The target was a DUF6705 domain-containing protein from Chryseobacterium: MKKNTFLYLIIILFSISCKAQQYPLDTDYKTIPNYSYLKDTNNSLLPYVGNWKATYSGNEIILKIEKTDNHFRNFNIKKFYEDVLFMHYIIKNQQGNIVESTMNINTTDSNIISDMIFPSDNLISFTYTGGQCTVGWGSINLKMIDSTHFQWNYQPESTIITNKNCPDYPTGGITINLPYNPDYVDLVFTKQ

The starting design was a 64-residue minibinder: MSLKFTLRRLGDDVYEIVSDDGEITVTLYRDGDDLVLYHNDGRRAKMPRDELEEAPDYVQEHFL

Computed backbone of the complex, before any changes:
């Protein structure tokens, strides 16, 4: 093999390896090589994108759901790219006063990011990292009913509060303002 | 009398808390600066990673 031919083969191999390996979005990230790309080739995320509204006990909540392609995930021992949804919300009470809003947070700084999609079940899960002192962290599941309605189910998990991790813990506790189960099982949101 | 809990290390960033009657097992995994606690009944909780040594007391007090 000529010297220039060997160098040309090496360049071709590097060029091929510059492409990220792509996998379906619903692939288990633990099974893929680092820096692979979980891509939404079937547009399974698209139906959830937009502004969605629900009312519950006189309150109004509006969600803003946005798609971000090729988002980098770093889970220490596994680093990869994936297409994701980020969720922001604003909650107003009966008087129209804002109870809580994440609408001003940059999209990729949102504490609500998509985790897994189950297209055959019309279902997507999000991870919520929690609010103050990580209180309320848990899963948010959306199930499409039709193109303009989905069911919302949010299950907060426990947070162990210590003087070290939450020195400003209020005497009355920390309120979770998002509608959560069991009080608001299958809360229906309507696309705006 | 309350149950006693023993903390042991299972591997890198993996721990276990077991009640002395063996009926309660809590597995702890690292998640960044947190430990996620998995109770054998399916419940989950989070605590600060740097408070690992206090975890048996936290399980007894807050996660039974």
């Amino acid at each position: 093999m000529k010297k220039n031919t060997f160098l040309y083969l090496i360049i071709i191999l590097f060029s091929i390896s510059c492409k990220a390996q792509q996998y379906p979005l619903d692939t288990d990230y633990k099974t893929i090589p680092n820096y692979s790309y979980l891509k939404d080739t079937n547009n399974s995320l698209l139906p959830y994108v937009g502004n969605w509204k629900a009312t519950y006990s006189g309150n109004e909540i509006i969600l803003k759901i946005e798609k971000t392609d090729n988002h980098f995930r770093n889970f220490n021992i596994k680093k990869f790219y994936e297409d994701v949804l980020f969720m922001h919300y604003i909650i107003k009470n009966q008087q129209g006063n804002i109870v809580e809003s994440t609408m001003n947070i940059n999209t990729t700084d949102s504490n609500i990011i998509s985790d897994m999609i189950f297209p055959s079940d019309n279902l997507i899960s999000f991870t919520y990292t929690g609010g103050q002192c990580t209180v309320g962290w848990g899963s948010i599941n959306l199930k499409m009913i039709d193109s303009t309605h989905f069911q919302w189910n949010y299950q907060p998990e426990s947070t162990i509060i210590t003087n070290k991790n939450c020195p400003d813990y209020p005497t009355g506790g920390i309120t979770i303002n998002l509608p959560y189960n069991p009080d608001y099982v299958d809360l229906v949101f309507t696309k705006q | 009398m309350s149950l006693k809990f023993t903390l042991r290390r299972l591997g890198d960033d993996v721990y276990e808390i077991v009640s002395d009657d063996g009926e309660i097992t809590v597995t702890l995994y690292r998640d960044g600066d947190d430990l996620v606690l998995y109770h054998n009944d399916g419940r989950r909780a989070k605590m600060p990673r740097d408070e690992l040594e206090e975890a048996p007391d936290y399980v007894q007090e807050h996660f039974l």

Every structure and outcome here was computed, and none was checked at the bench.

The first round changed the binder's arginine 30 to serine and alanine 45 to lysine, and predicted engagement of the target waned. Arg30 had only grazed target Asn76, while Ala45, on the fifth strand, had rested against target Ser158. The variant could not be placed reliably. A long lysine may have crowded that spot, but neither substitution was tested alone.

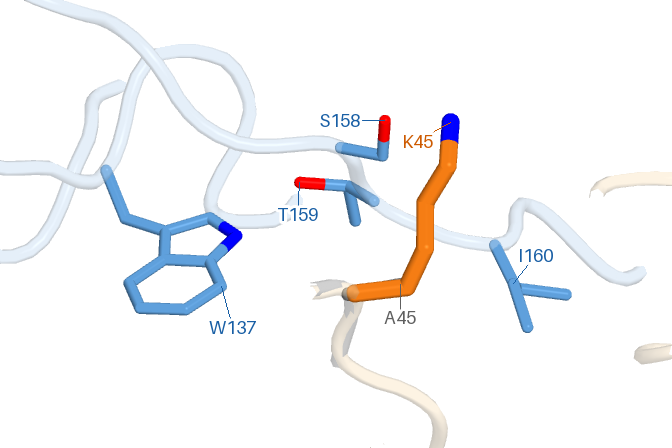
Alanine 45 (gray) to lysine (orange), overlaid on the earlier pose, with target Trp137, Ser158, Thr159 and Ile160 in blue. Dashes in these pictures mark polar contacts in a single prediction; a bond that most other predictions lack is treated as absent in the text.

Round two changed leucine 37 to tyrosine and aspartate 50 to asparagine, and the modelled grip was looser than before. Leu37, on the fourth strand, had brushed target Ile160, and Asp50, in a loop, had formed a salt bridge with target Lys164. No clear binding arrangement emerged, and either added bulk or lost charge could have been responsible.

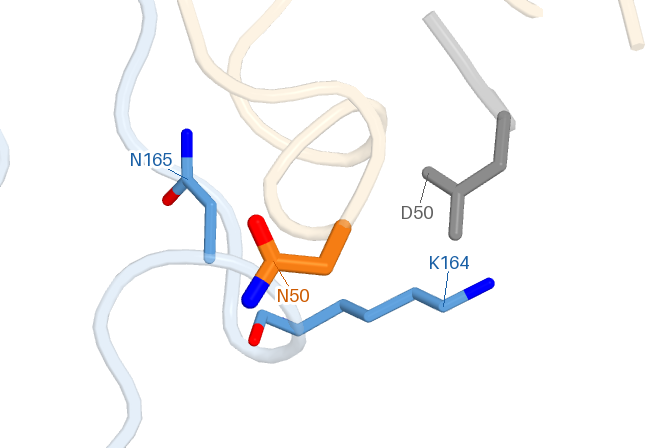
Aspartate 50 to asparagine, overlaid on the earlier pose, near target Lys164 and Asn165.

In round three, leucine 37 to arginine with lysine 46 to arginine was predicted to be detrimental to binding. Binder Lys46 had lain against target Trp137, its backbone hydrogen-bonded to those of target Ser158 and Ile160. The variant had no dependable pose, and the two substitutions' effects could not be separated.

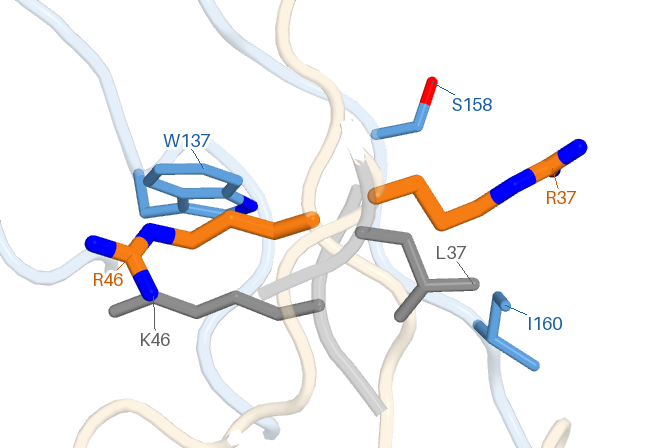
Lysine 46 and leucine 37 to arginine, overlaid on the earlier pose, with target Trp137, Ser158 and Ile160.

As a result of lysine 46 to serine, alone in round four, computed affinity decreased. The binder's placement became uncertain. Serine can make the same backbone hydrogen bonds, so the likely loss was lysine's long hydrocarbon stem lying on the ring of target Trp137.

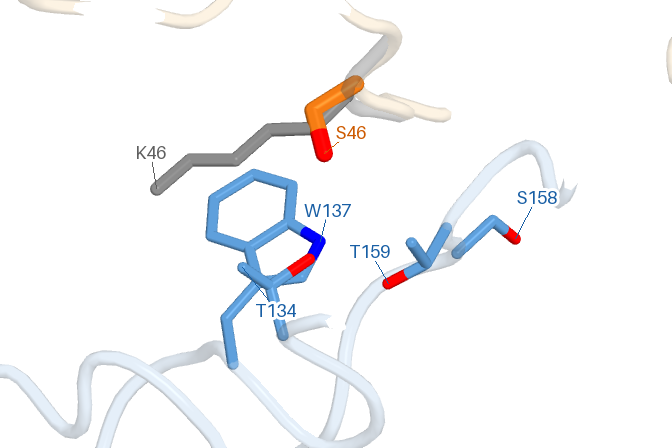
Lysine 46 to serine, overlaid on the earlier pose, with target Thr134, Trp137, Ser158 and Thr159.

After round five's arginine 30 to proline, arginine 44 to lysine and glutamate 51 to tyrosine, predicted binding appeared about unchanged. Pro30 made no lasting contact. Lys44 kept arginine's packing on target Trp137 and salt bridge to target Glu157. Tyr51 lay against target Ile160 and Thr162 but gave up glutamate's hydrogen bond to the latter, which binder Tyr58 also stopped touching. Gains and losses may have cancelled, and the starting design remained the current lead.

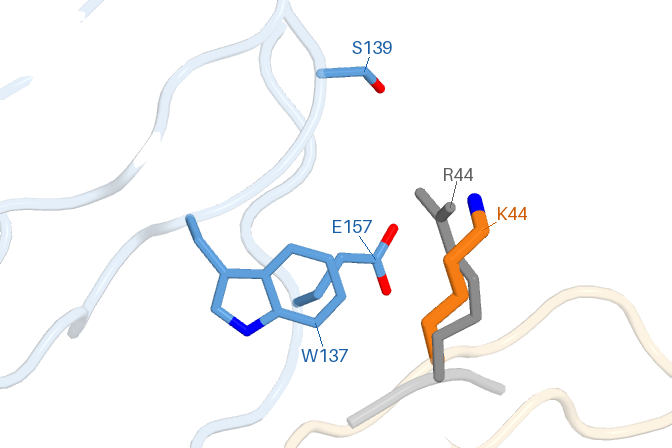
Arginine 44 to lysine, with target Trp137, Ser139 and Glu157.

With glutamate 51 to glutamine in round six, binding probably deteriorated, according to the prediction. In its loop, Glu51 had hydrogen-bonded to target Thr162 and leaned on target Lys164, whereas the variant found no convincing pose. Losing a negative charge near that lysine may have hurt, a cost perhaps offset in round five by tyrosine's packing or the accompanying substitutions.

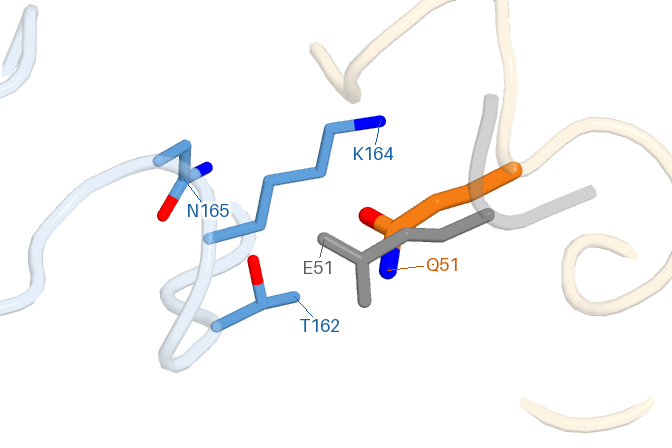
Glutamate 51 to glutamine, with target Thr162, Lys164 and Asn165.

Round seven changed tyrosine 58 to leucine in the binder's helix, and predicted engagement intensified. Leucine retained the contacts with target Ile160 and Thr162. Binder His62 now reached Ile160, and both it and Arg44 gained hydrogen bonds to target Ser158, although Ala45 lost its contact there. The smaller side chain may have let the helix settle closer. This became the current lead.

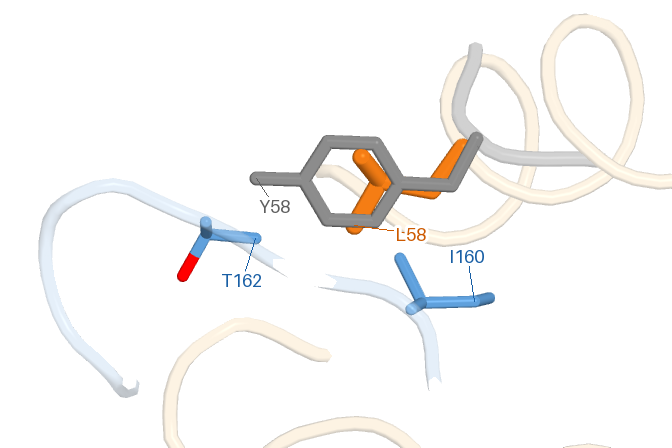
Tyrosine 58 to leucine, with target Ile160 and Thr162.

With leucine 37 to aspartate in round eight, the modelled grip was far looser than before, and no reliable pose remained. Leucine's marginal contact with target Ile160 hardly explained so large a loss. Since the tyrosine and arginine variants had also fared worse, Leu37 may have been supporting the binder's own fold.

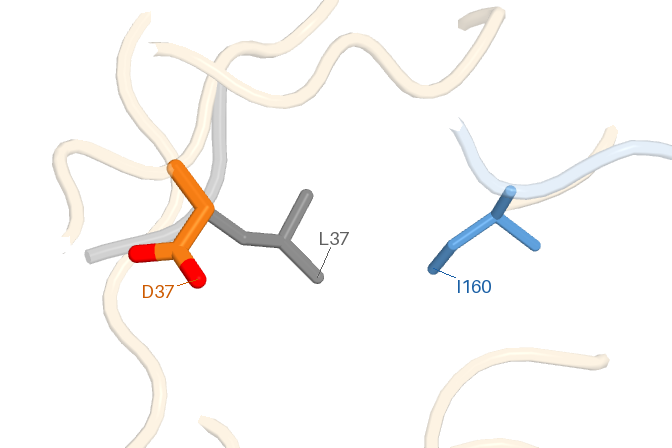
Leucine 37 to aspartate, overlaid on the earlier pose, near target Ile160.

Round nine combined aspartate 34 to histidine, valine 36 to isoleucine and arginine 44 to lysine, a set predicted to benefit binding. On the fourth strand, His34 rested against target Thr134, which aspartate had only skimmed. Ile36 and Lys44 stayed against target Trp137, though Lys44 lacked arginine's backbone pairing with target Ser158. Binder Glu51 gained a hydrogen bond to target Asn165 and stopped packing against Thr162, while binder Asp50 lost its salt bridge. No single substitution could take the credit, and all three were carried forward.

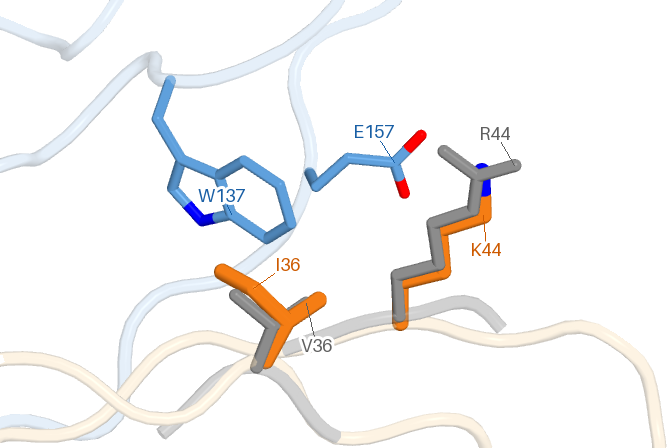
Arginine 44 to lysine and valine 36 to isoleucine, with target Trp137 and Glu157.

As a result of lysine 44 to leucine in round ten, computed affinity decreased sharply. Lys44 had stretched along target Trp137 and Glu157, and the variant could not be positioned with confidence. Lysine and arginine both offer a flexible stem for the ring and a positive tip for the acid, a combination that branched, uncharged leucine presumably could not replace.

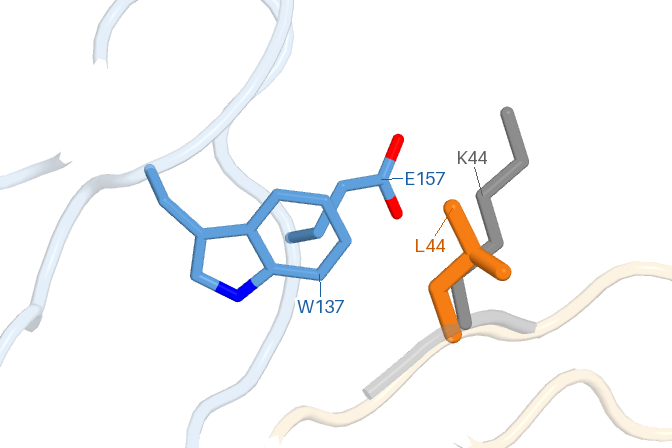
Lysine 44 to leucine, overlaid on the earlier pose, with target Trp137 and Glu157.

After methionine 47 to glycine in round eleven, predicted binding appeared reduced. Methionine had pressed against target Ile160, which glycine scarcely reached. Binder Leu52 picked up contact with Ile160, but Ala45 lost it, and His34 left target Thr134. Glycine probably both removed hydrophobic surface and loosened the fifth strand.

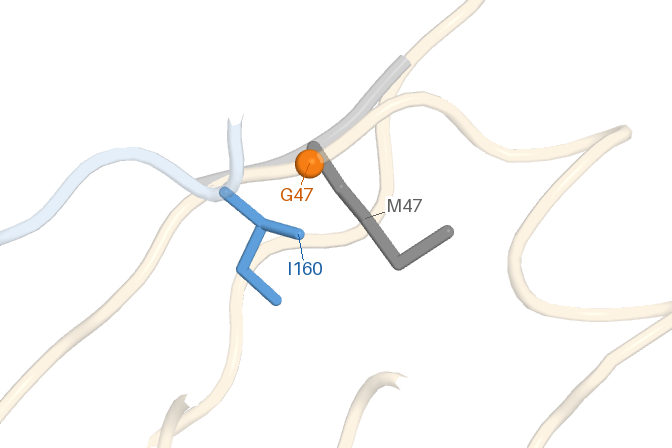
Methionine 47 to glycine, with target Ile160.

For round twelve's tyrosine 15 to tryptophan and arginine 49 to tyrosine, the prediction was that binding probably improved. Neither position, on the second strand and in a loop respectively, touched the target consistently before or after, so contacts did not explain the gain. Both substitutions joined the current lead.

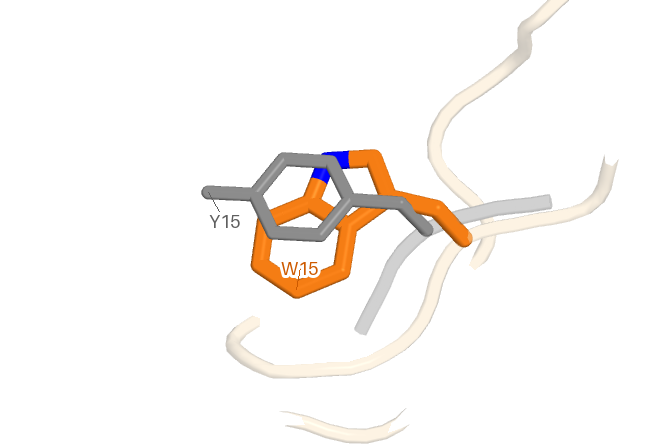
Tyrosine 15 to tryptophan, with no target residue close enough to draw.

Round thirteen changed lysine 46 to methionine and glutamate 51 to aspartate, and predicted engagement waned. Met46 preserved the backbone hydrogen bonds and the contact with target Trp137, and also reached target Thr134. The shorter Asp51 gained a salt bridge to target Lys164 but lost its hold on target Asn165. That loss may have mattered, though either substitution could have been responsible.

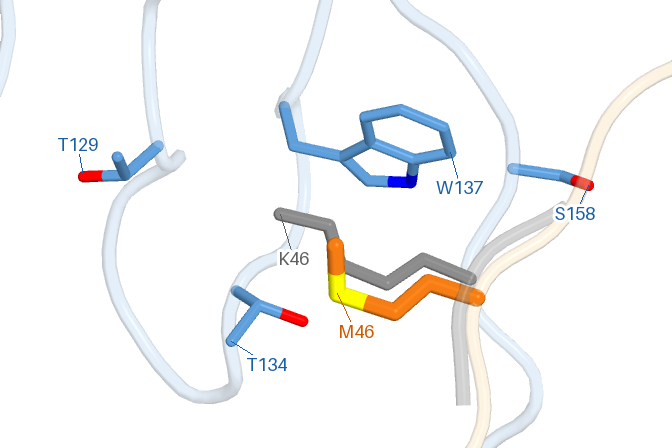
Lysine 46 to methionine, with target Thr129, Thr134, Trp137 and Ser158.

With proline 48 to alanine in round fourteen, the modelled grip was tighter than before. Alanine, on the fifth strand, kept little of proline's contact with target Asn165. Binder Glu51 shifted its packing from Asn165 to target Thr162 while hydrogen-bonding to both, so removing the rigid ring may have let the neighbouring loop sit better. This became the current lead.

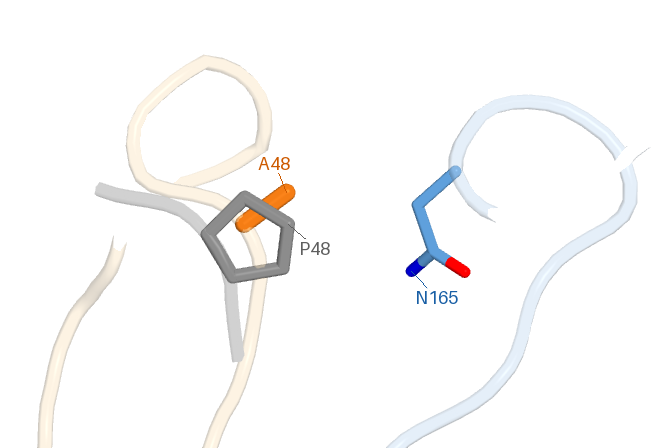
Proline 48 to alanine, with target Asn165.

In round fifteen, glutamate 51 to leucine was predicted to be severely detrimental to binding. Leucine lay against target Lys164 and Asn165, but the hydrogen bonds to target Thr162 and Asn165 disappeared. A purely hydrocarbon side chain apparently suited this polar patch poorly.

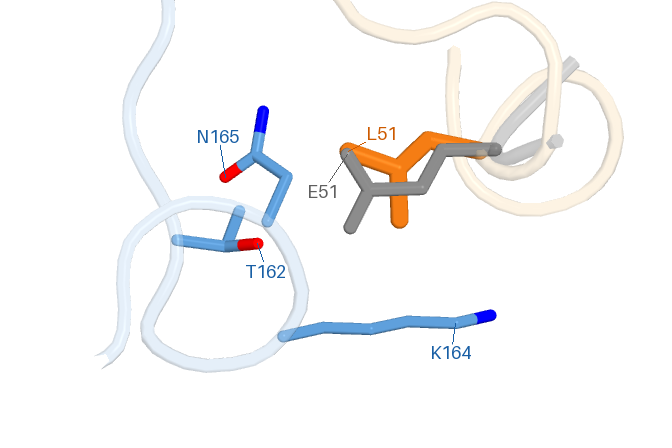
Glutamate 51 to leucine, with target Thr162, Lys164 and Asn165.

The best design overall was therefore that of round fourteen, carrying Trp15, His34, Ile36, Lys44, Ala48, Tyr49 and Leu58. It was predicted to bind far better than the start, through a confidently modelled interface.

Its sequence was: MSLKFTLRRLGDDVWEIVSDDGEITVTLYRDGDHLILYHNDGRKAKMAYDELEEAPDLVQEHFL

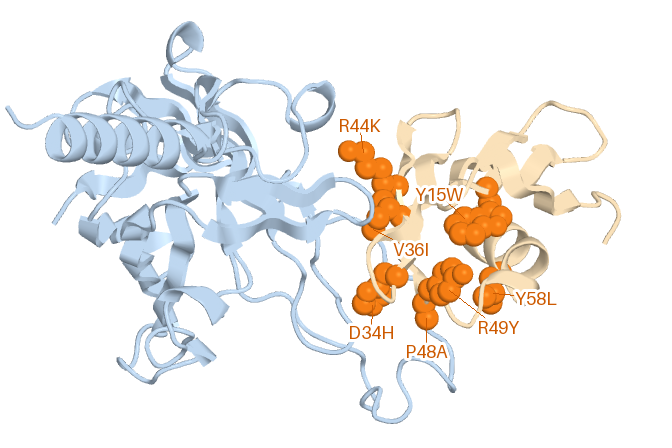
The final complex, with the target pale blue, the binder pale orange and the side chains that differ from the start as orange spheres.

So what did this target want from a binder? The predictions favored a strand laid along a target loop, with the backbone of binder position 46 paired to target Ser158 and Ile160. Around target Trp137, they favored Ile36 and long, positive side chains, lysine or arginine at 44 and lysine at 46, with His34 beside target Thr134. Target Ile160 was best covered by the hydrophobic Ala45, Met47 and Leu58, helped by His62. At binder position 51, they favored glutamate, long and polar enough to reach both target Thr162 and Asn165, with alanine in place of proline at nearby 48.

The predictions argued most strongly against leucine at binder positions 44 or 51 and aspartate in place of Leu37. They also disfavored glutamine at 51 and cutting Lys46 or Met47 down to a small residue.